The target was a bacterial glyoxalase.

Target sequence: MSGIVFFKTKELEELKEYYLKKVECKMWMDQGDCCILQNGNFLFGFCTRENVETQGMITFYYNEKGEVDRFYEKFRDTADEKPRDNPKYPIYHFFSKDPEGRIVEFQYFYNL

Starting minibinder sequence: NGPDDLALVFNETDPDGTRFTITITLHVDGRVVLTVVKNGRTEVLDVRAGSWDEFRAAVRRNRRMGRYLRYLDDFNPIHKDIFARFVREHS

All structures and binding outcomes were predicted by computation, and none was measured experimentally.

Step 1 put serine in place of binder Asp74 (helix 2) and phenylalanine in place of Arg85 (helix 3). Asp74 had formed a salt bridge with target Lys8 and a backbone hydrogen bond to Arg49. Arg85 had rested against target Trp28 and Met29, hydrogen-bonding to the Trp28 backbone. For this variant, predicted affinity fell relative to the starting sequence, which remained the working design. Ser74 kept only the backbone bond, Phe85 found no stable partner, and binder Phe75 left target Phe6. Either substitution could have been responsible.

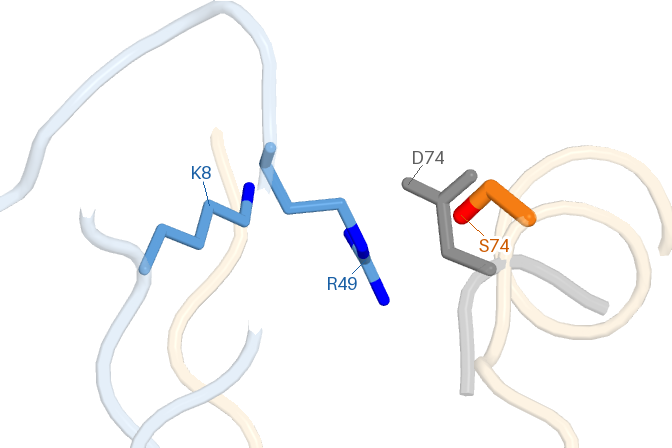
Serine in place of Asp74 near target Lys8 and Arg49, with the old side chain gray, the new one orange and target residues blue. Only one of the repeated predictions is pictured each time, with dashes for its possible hydrogen bonds; the discussion ignores those that don't recur across predictions.

Step 2 put isoleucine in place of Glu12, a residue of binder strand 1 that also formed a salt bridge with target Lys8. After this substitution, computed affinity was far lower. The binder could not be placed reliably on the target, perhaps because a hydrocarbon side chain offered nothing to the lysine's positive charge.

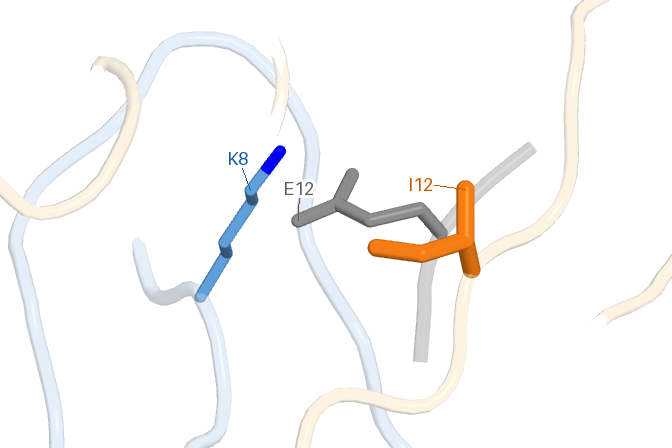
Isoleucine in place of Glu12, with target Lys8.

Step 3 put leucine in place of binder Asn1, which lay against target Met1 at the tip of the N-terminal loop. As long as it carried this leucine, the binder was predicted to underperform the working design by a wide margin. No dependable complex emerged, and the modest original contact did not explain so large an effect.

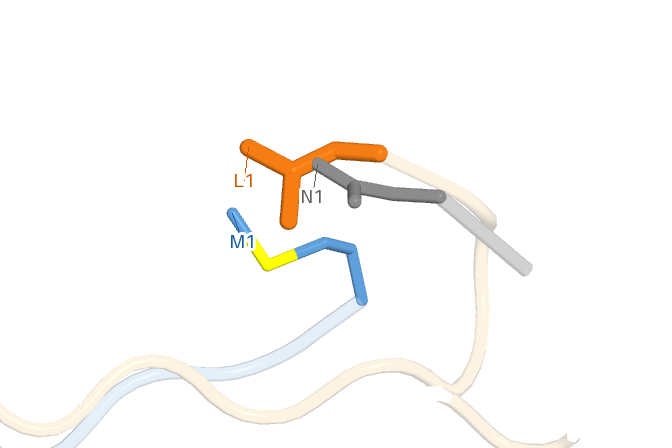
Leucine in place of Asn1, with target Met1.

Step 4 combined glutamate in place of binder Phe10 (strand 1) with serine in place of Ile78 (helix 3). Both original residues had touched target Phe6, and Ile78 had also met target Met29, Gln31, Cys34 and Ile36. The computed verdict was a large loss, with the binding geometry unresolved. Polar side chains probably suited this largely hydrophobic patch poorly, although their separate effects were unknown.

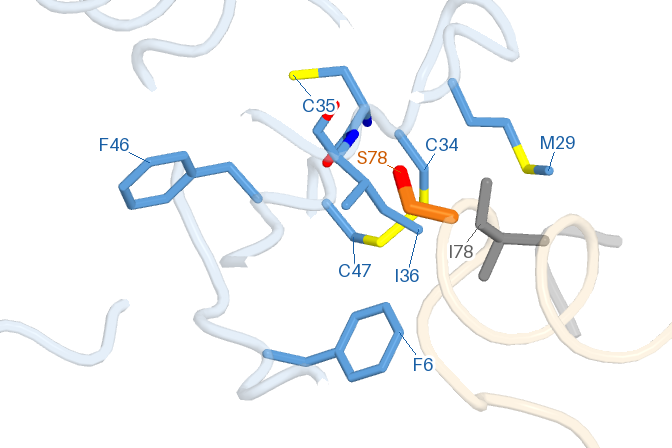
Serine in place of Ile78, overlaid on the earlier design's pose, with target residues including Phe6, Met29, Cys34 and Ile36.

Step 5 put lysine in place of binder Leu8 (strand 1) and proline in place of Arg19 (strand 2). Leu8 had nestled against target Ile4 and Phe6, whereas Arg19 had only grazed target Gln55. The variant was predicted to lose much of its affinity, and its position on the target was uncertain. A charge on a nonpolar surface and a proline within a strand were both plausible causes.

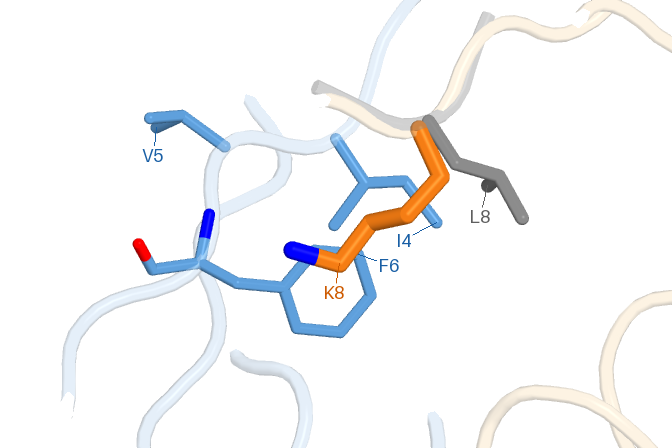
Lysine in place of Leu8, overlaid on the earlier design's pose, with target Ile4, Val5 and Phe6.

Step 6 put valine in place of binder Asn1, the neighbor of target Met1, and tyrosine in place of Pro77 (helix 3), whose backbone hydrogen-bonded to target Gln31. According to the predictions, the pair probably impaired binding. Val1 still touched Met1, Tyr77 leaned on Gln31 without the hydrogen bond, and binder Phe75 lost contact with target Phe6. This step alone could not apportion the loss.

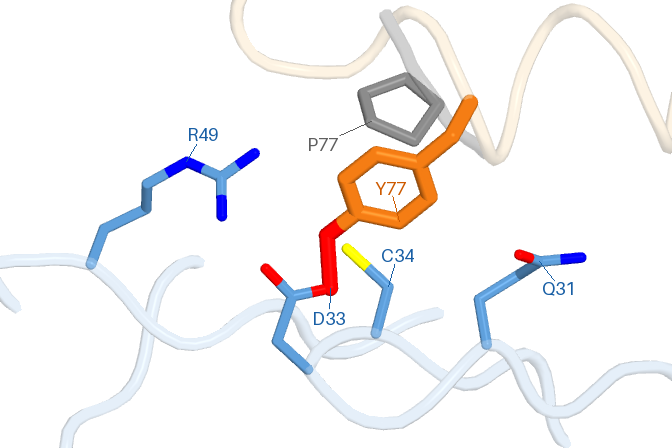
Tyrosine in place of Pro77, with target Gln31, Asp33, Cys34 and Arg49.

Step 7 tested tyrosine in place of binder Pro77 alone, at the site of the backbone bond to target Gln31. For this variant, predicted affinity stayed about level, and the working design was retained. Tyr77 only brushed Gln31, and binder Phe75 again left target Phe6. The loss in step 6 therefore pointed toward Val1, consistent with the result for leucine at that position.

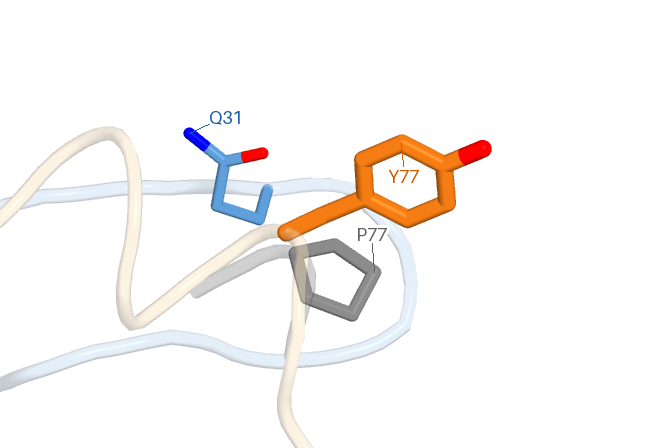
Tyrosine in place of Pro77, with target Gln31.

Step 8 put arginine in place of binder Leu8, which covered target Ile4 and Phe6. After the substitution, modelled affinity was far lower, and no credible binding arrangement was found. With position 19 untouched, the result suggested that a positive charge was poorly tolerated against these hydrophobic residues, as suspected for lysine.

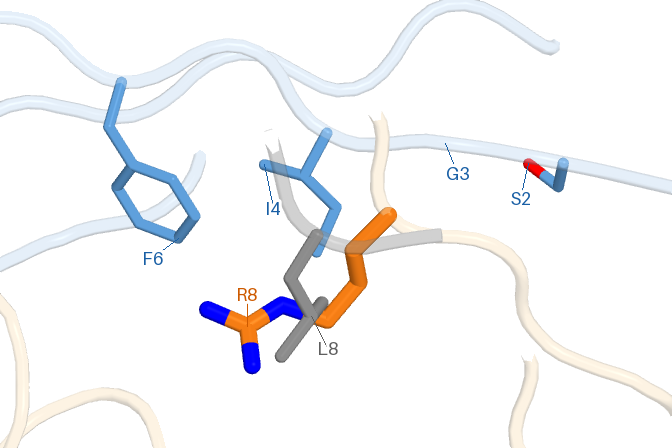
Arginine in place of Leu8, with target Ser2, Gly3, Ile4 and Phe6.

Step 9 put serine in place of binder Val9, whose strand 1 backbone paired with target Ile4 and Phe6, and histidine in place of Glu12, the partner of target Lys8. With both included, the binder was expected to underperform the working design. Ser9 preserved the pairing, but His12 scarcely reached Lys8. The missing salt bridge may have contributed, as may serine's weaker preference for strands.

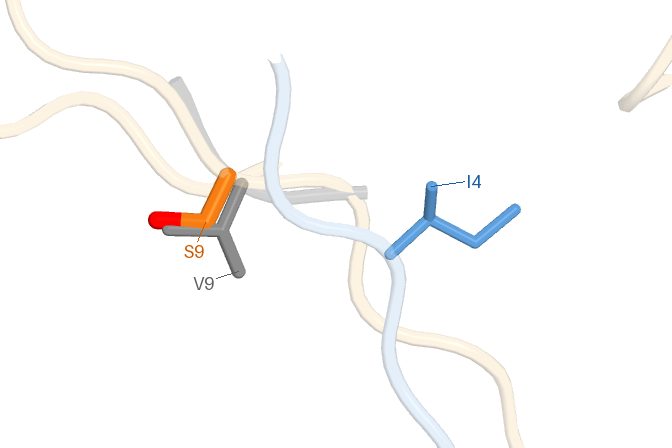
Serine in place of Val9, with target Ile4.

Step 10 put isoleucine in place of binder Val9 and valine in place of Ile82 (helix 3). Val9 had paired with the backbone of target Ile4 and Phe6, and Ile82 had contacted target Phe6, Met29 and Ile36. The computed verdict was a gain, and both substitutions entered the working design. Ile9 maintained the pairing, while Val82 touched only Met29. Both positions stayed hydrophobic and β-branched, but the contacts neither explained the gain nor assigned it to one substitution.

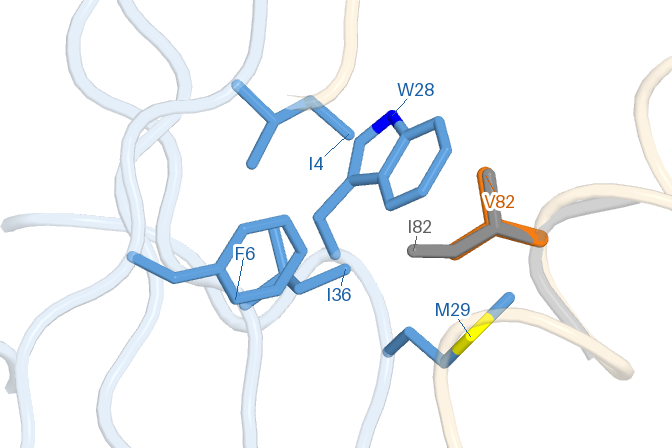
Valine in place of Ile82, with target Ile4, Phe6, Trp28, Met29 and Ile36.

Step 11 put aspartate in place of binder Pro77, whose backbone bonded to target Gln31. The variant was predicted to gain affinity and became the working design. Asp77 kept that bond. Binder Asp74 acquired a salt bridge with target Arg49, and binder Phe10 settled against target Phe6 as binder His79 withdrew from it. The benefit may thus have been indirect, arising from a small adjustment near the start of helix 3.

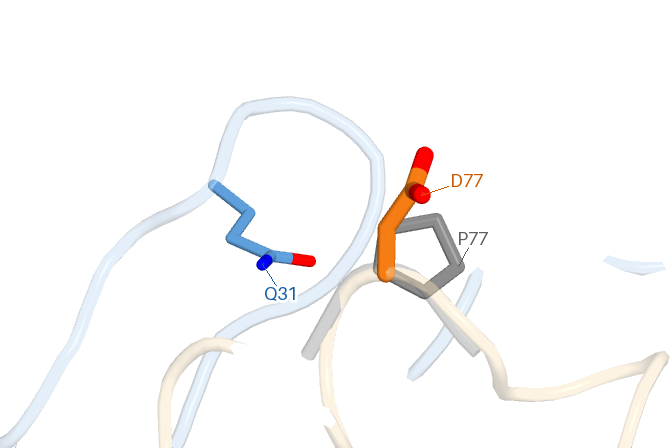
Aspartate in place of Pro77, with target Gln31.

Step 12 put tyrosine in place of binder Ala7, whose strand 1 backbone paired with target Ser2 and Ile4. In the model, this probably impaired binding severely. Tyr7 kept the pairing and added contacts with target Met1 and Gly3, but binder Gly2 lost its backbone bond to Met1. The bulky ring may have crowded the target's N terminus.

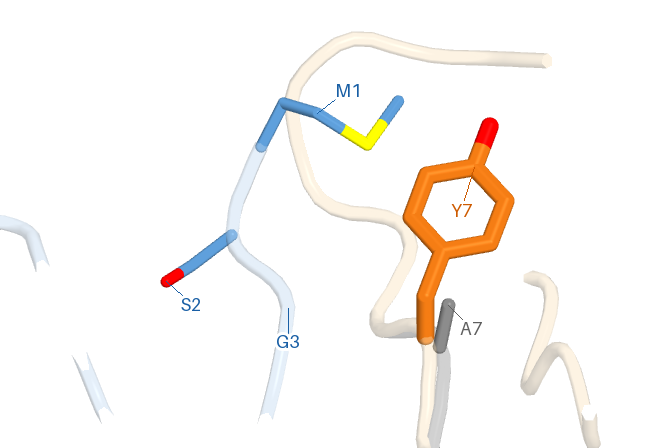
Tyrosine in place of Ala7, with target Met1, Ser2 and Gly3.

Step 13 put glutamate in place of binder Leu6 (strand 1) and aspartate in place of Phe75 (the loop between helices 2 and 3). Leu6 had lain along target Ser2, Gly3 and Ile4, and Phe75 against target Lys8 and Cys47. For this variant, predicted affinity fell steeply, and no trustworthy complex was obtained. Exchanging nonpolar packing for negative charge was a likely cause, at either site or both.

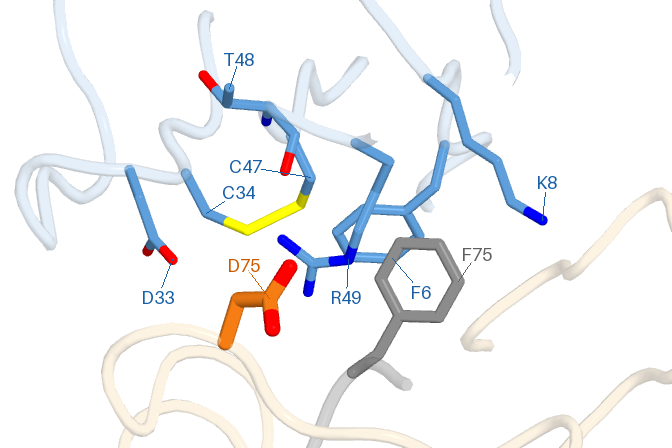
Aspartate in place of Phe75, overlaid on the earlier design's pose, with target residues including Phe6, Lys8, Cys47 and Arg49.

Step 14 put phenylalanine in place of binder Ile9, which paired with target Ile4 and Phe6, and tryptophan in place of Glu12, which bridged to target Lys8. After these substitutions, computed affinity was far lower. Phe9 kept the backbone bonds and reached target Gly3, while Trp12 lay against Lys8. The added packing apparently could not replace the charge pair, though bulk at position 9 may also have been costly.

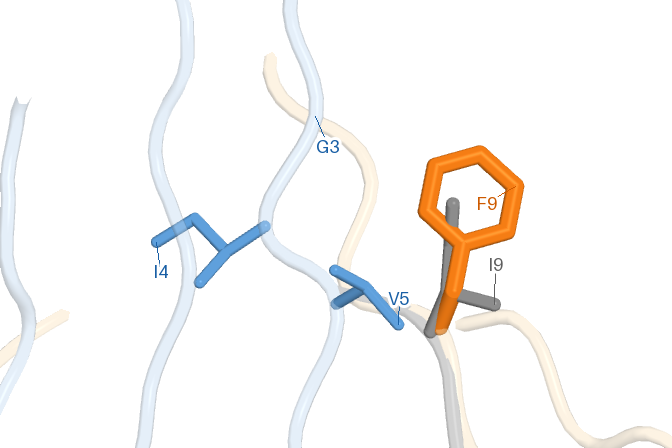
Phenylalanine in place of Ile9, with target Gly3, Ile4 and Val5.

Step 15 put asparagine in place of binder Gly2, a loop residue hydrogen-bonded to the backbone of target Met1. With this asparagine, the binder was predicted to track the working design closely, and the substitution was not kept. Asn2 hardly touched Met1, and binder Asn1 lost its contact there too, suggesting that these particular interactions contributed little.

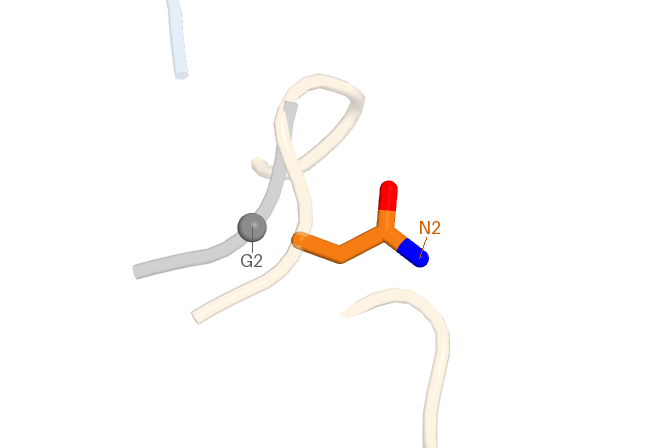
Asparagine in place of Gly2, with no target residue close enough to be drawn.

Step 16 put asparagine in place of both binder Leu6 and Ala7. The leucine had covered target Ser2, Gly3 and Ile4, and the alanine had supplied backbone bonds to Ser2 and Ile4. The predicted verdict was a large loss, with no well-defined placement of the binder. Asparagine, being polar and a poor strand former, may have undermined both packing and pairing.

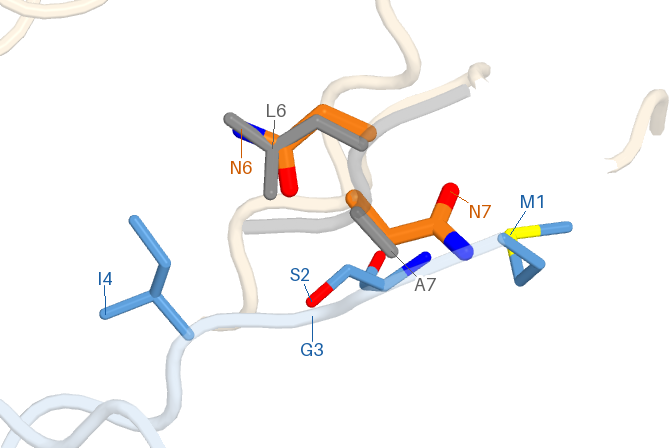
Asparagines in place of Leu6 and Ala7, with target Met1, Ser2, Gly3 and Ile4.

Step 17 put phenylalanine in place of binder Leu6, beside target Ser2, Gly3 and Ile4, and aspartate in place of Asn62, a binder loop residue without persistent target contacts. The variant was predicted to gain affinity, and both substitutions were carried forward. Binder Phe6 kept the leucine's partners and also reached target Leu43, while Asp62 still had no steady partner. Binder Asp5 came to rest on target Met1, and binder Asn11 and Thr13 formed hydrogen bonds to target Lys8 and Glu53, respectively. Meanwhile, binder Gly2 released target Met1, and binder Phe75 left target Lys8 and Cys47. The ring's broader hydrophobic coverage was a plausible explanation, but its effect was not separated from that of Asp62.

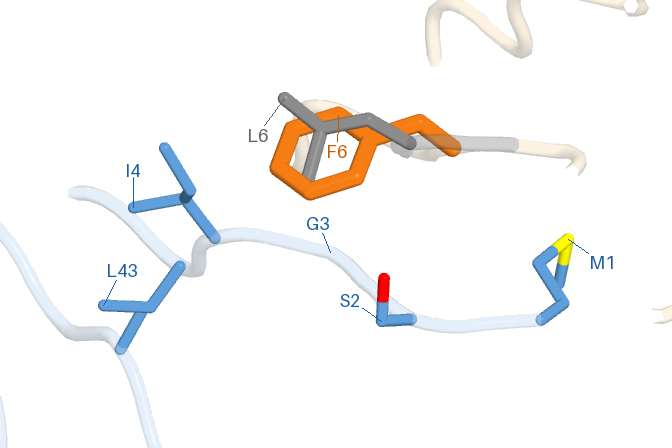
Phenylalanine in place of Leu6, with target Met1, Ser2, Gly3, Ile4 and Leu43.

Step 18 put serine in place of binder Thr13 (strand 1), which hydrogen-bonded to target Glu53, and tyrosine in place of Phe75, by then only skimming target Arg49. By the computed ranking, the pair probably impaired binding, and it was not kept. Tyr75 contacted target Cys47 and Arg49, but Ser13 had no lasting partner. Among other shifts, binder Phe6 reached target Trp28, while binder Arg19 and Asn76 lost contact with target Gln55 and Cys34, respectively. The lost interactions may have outweighed the new ones.

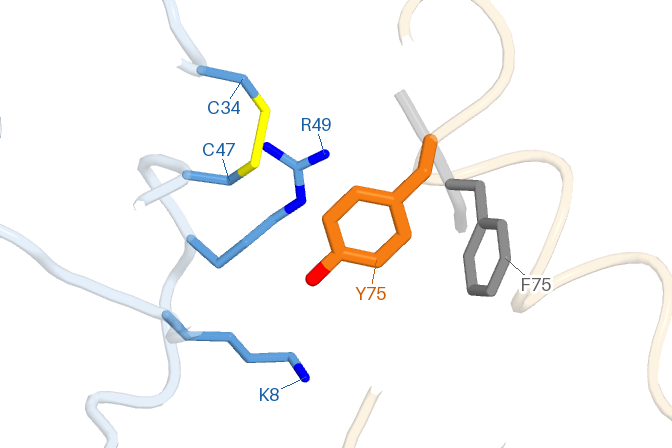
Tyrosine in place of Phe75, with target Lys8, Cys34, Cys47 and Arg49.

The best design overall was that of step 17, which differed from the start by Phe6, Ile9, Asp62, Asp77 and Val82. It ranked far above the starting design in predicted binding, and its interface was modelled with confidence.

Final minibinder sequence: NGPDDFALIFNETDPDGTRFTITITLHVDGRVVLTVVKNGRTEVLDVRAGSWDEFRAAVRRDRRMGRYLRYLDDFNDIHKDVFARFVREHS

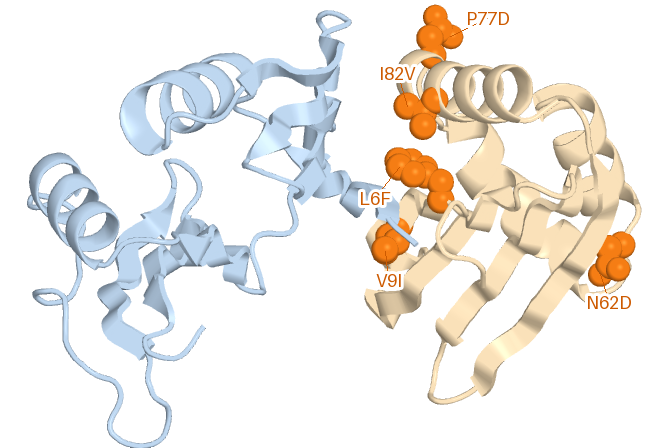
The whole final complex, with the target pale blue, the binder pale orange and side chains that differ from the start as orange spheres.

The predictions favored a binder that paired a strand with the target's N-terminal strand and covered the adjoining hydrophobic surface. Binder positions 5, 7 and 9 supplied backbone bonds to target Ser2, Ile4 and Phe6. The preferred side chains were a small one at 7, a β-branched hydrophobic one at 9, and large nonpolar ones at 6, 8 and 10, which together faced target Ile4, Phe6 and Leu43. From helix 3, binder Ile78 and Val82 provided aliphatic cover around target Met29. At the polar margin, the predictions favored glutamate at 12 opposite target Lys8, threonine at 13 opposite target Glu53, aspartate at 74 near target Arg49, and aspartate at 77. Several of these preferences rested only on paired substitutions and were correspondingly less certain.

The predictions disfavored charged or polar residues on the hydrophobic face, most clearly positive charge at binder position 8. They also disfavored tyrosine at 7, aliphatic replacements for Asn1 and every variant lacking Glu12. Added bulk was no general remedy, since variants with aromatic substitutions at 7, 9, 12 or 75 made new contacts yet lost predicted affinity.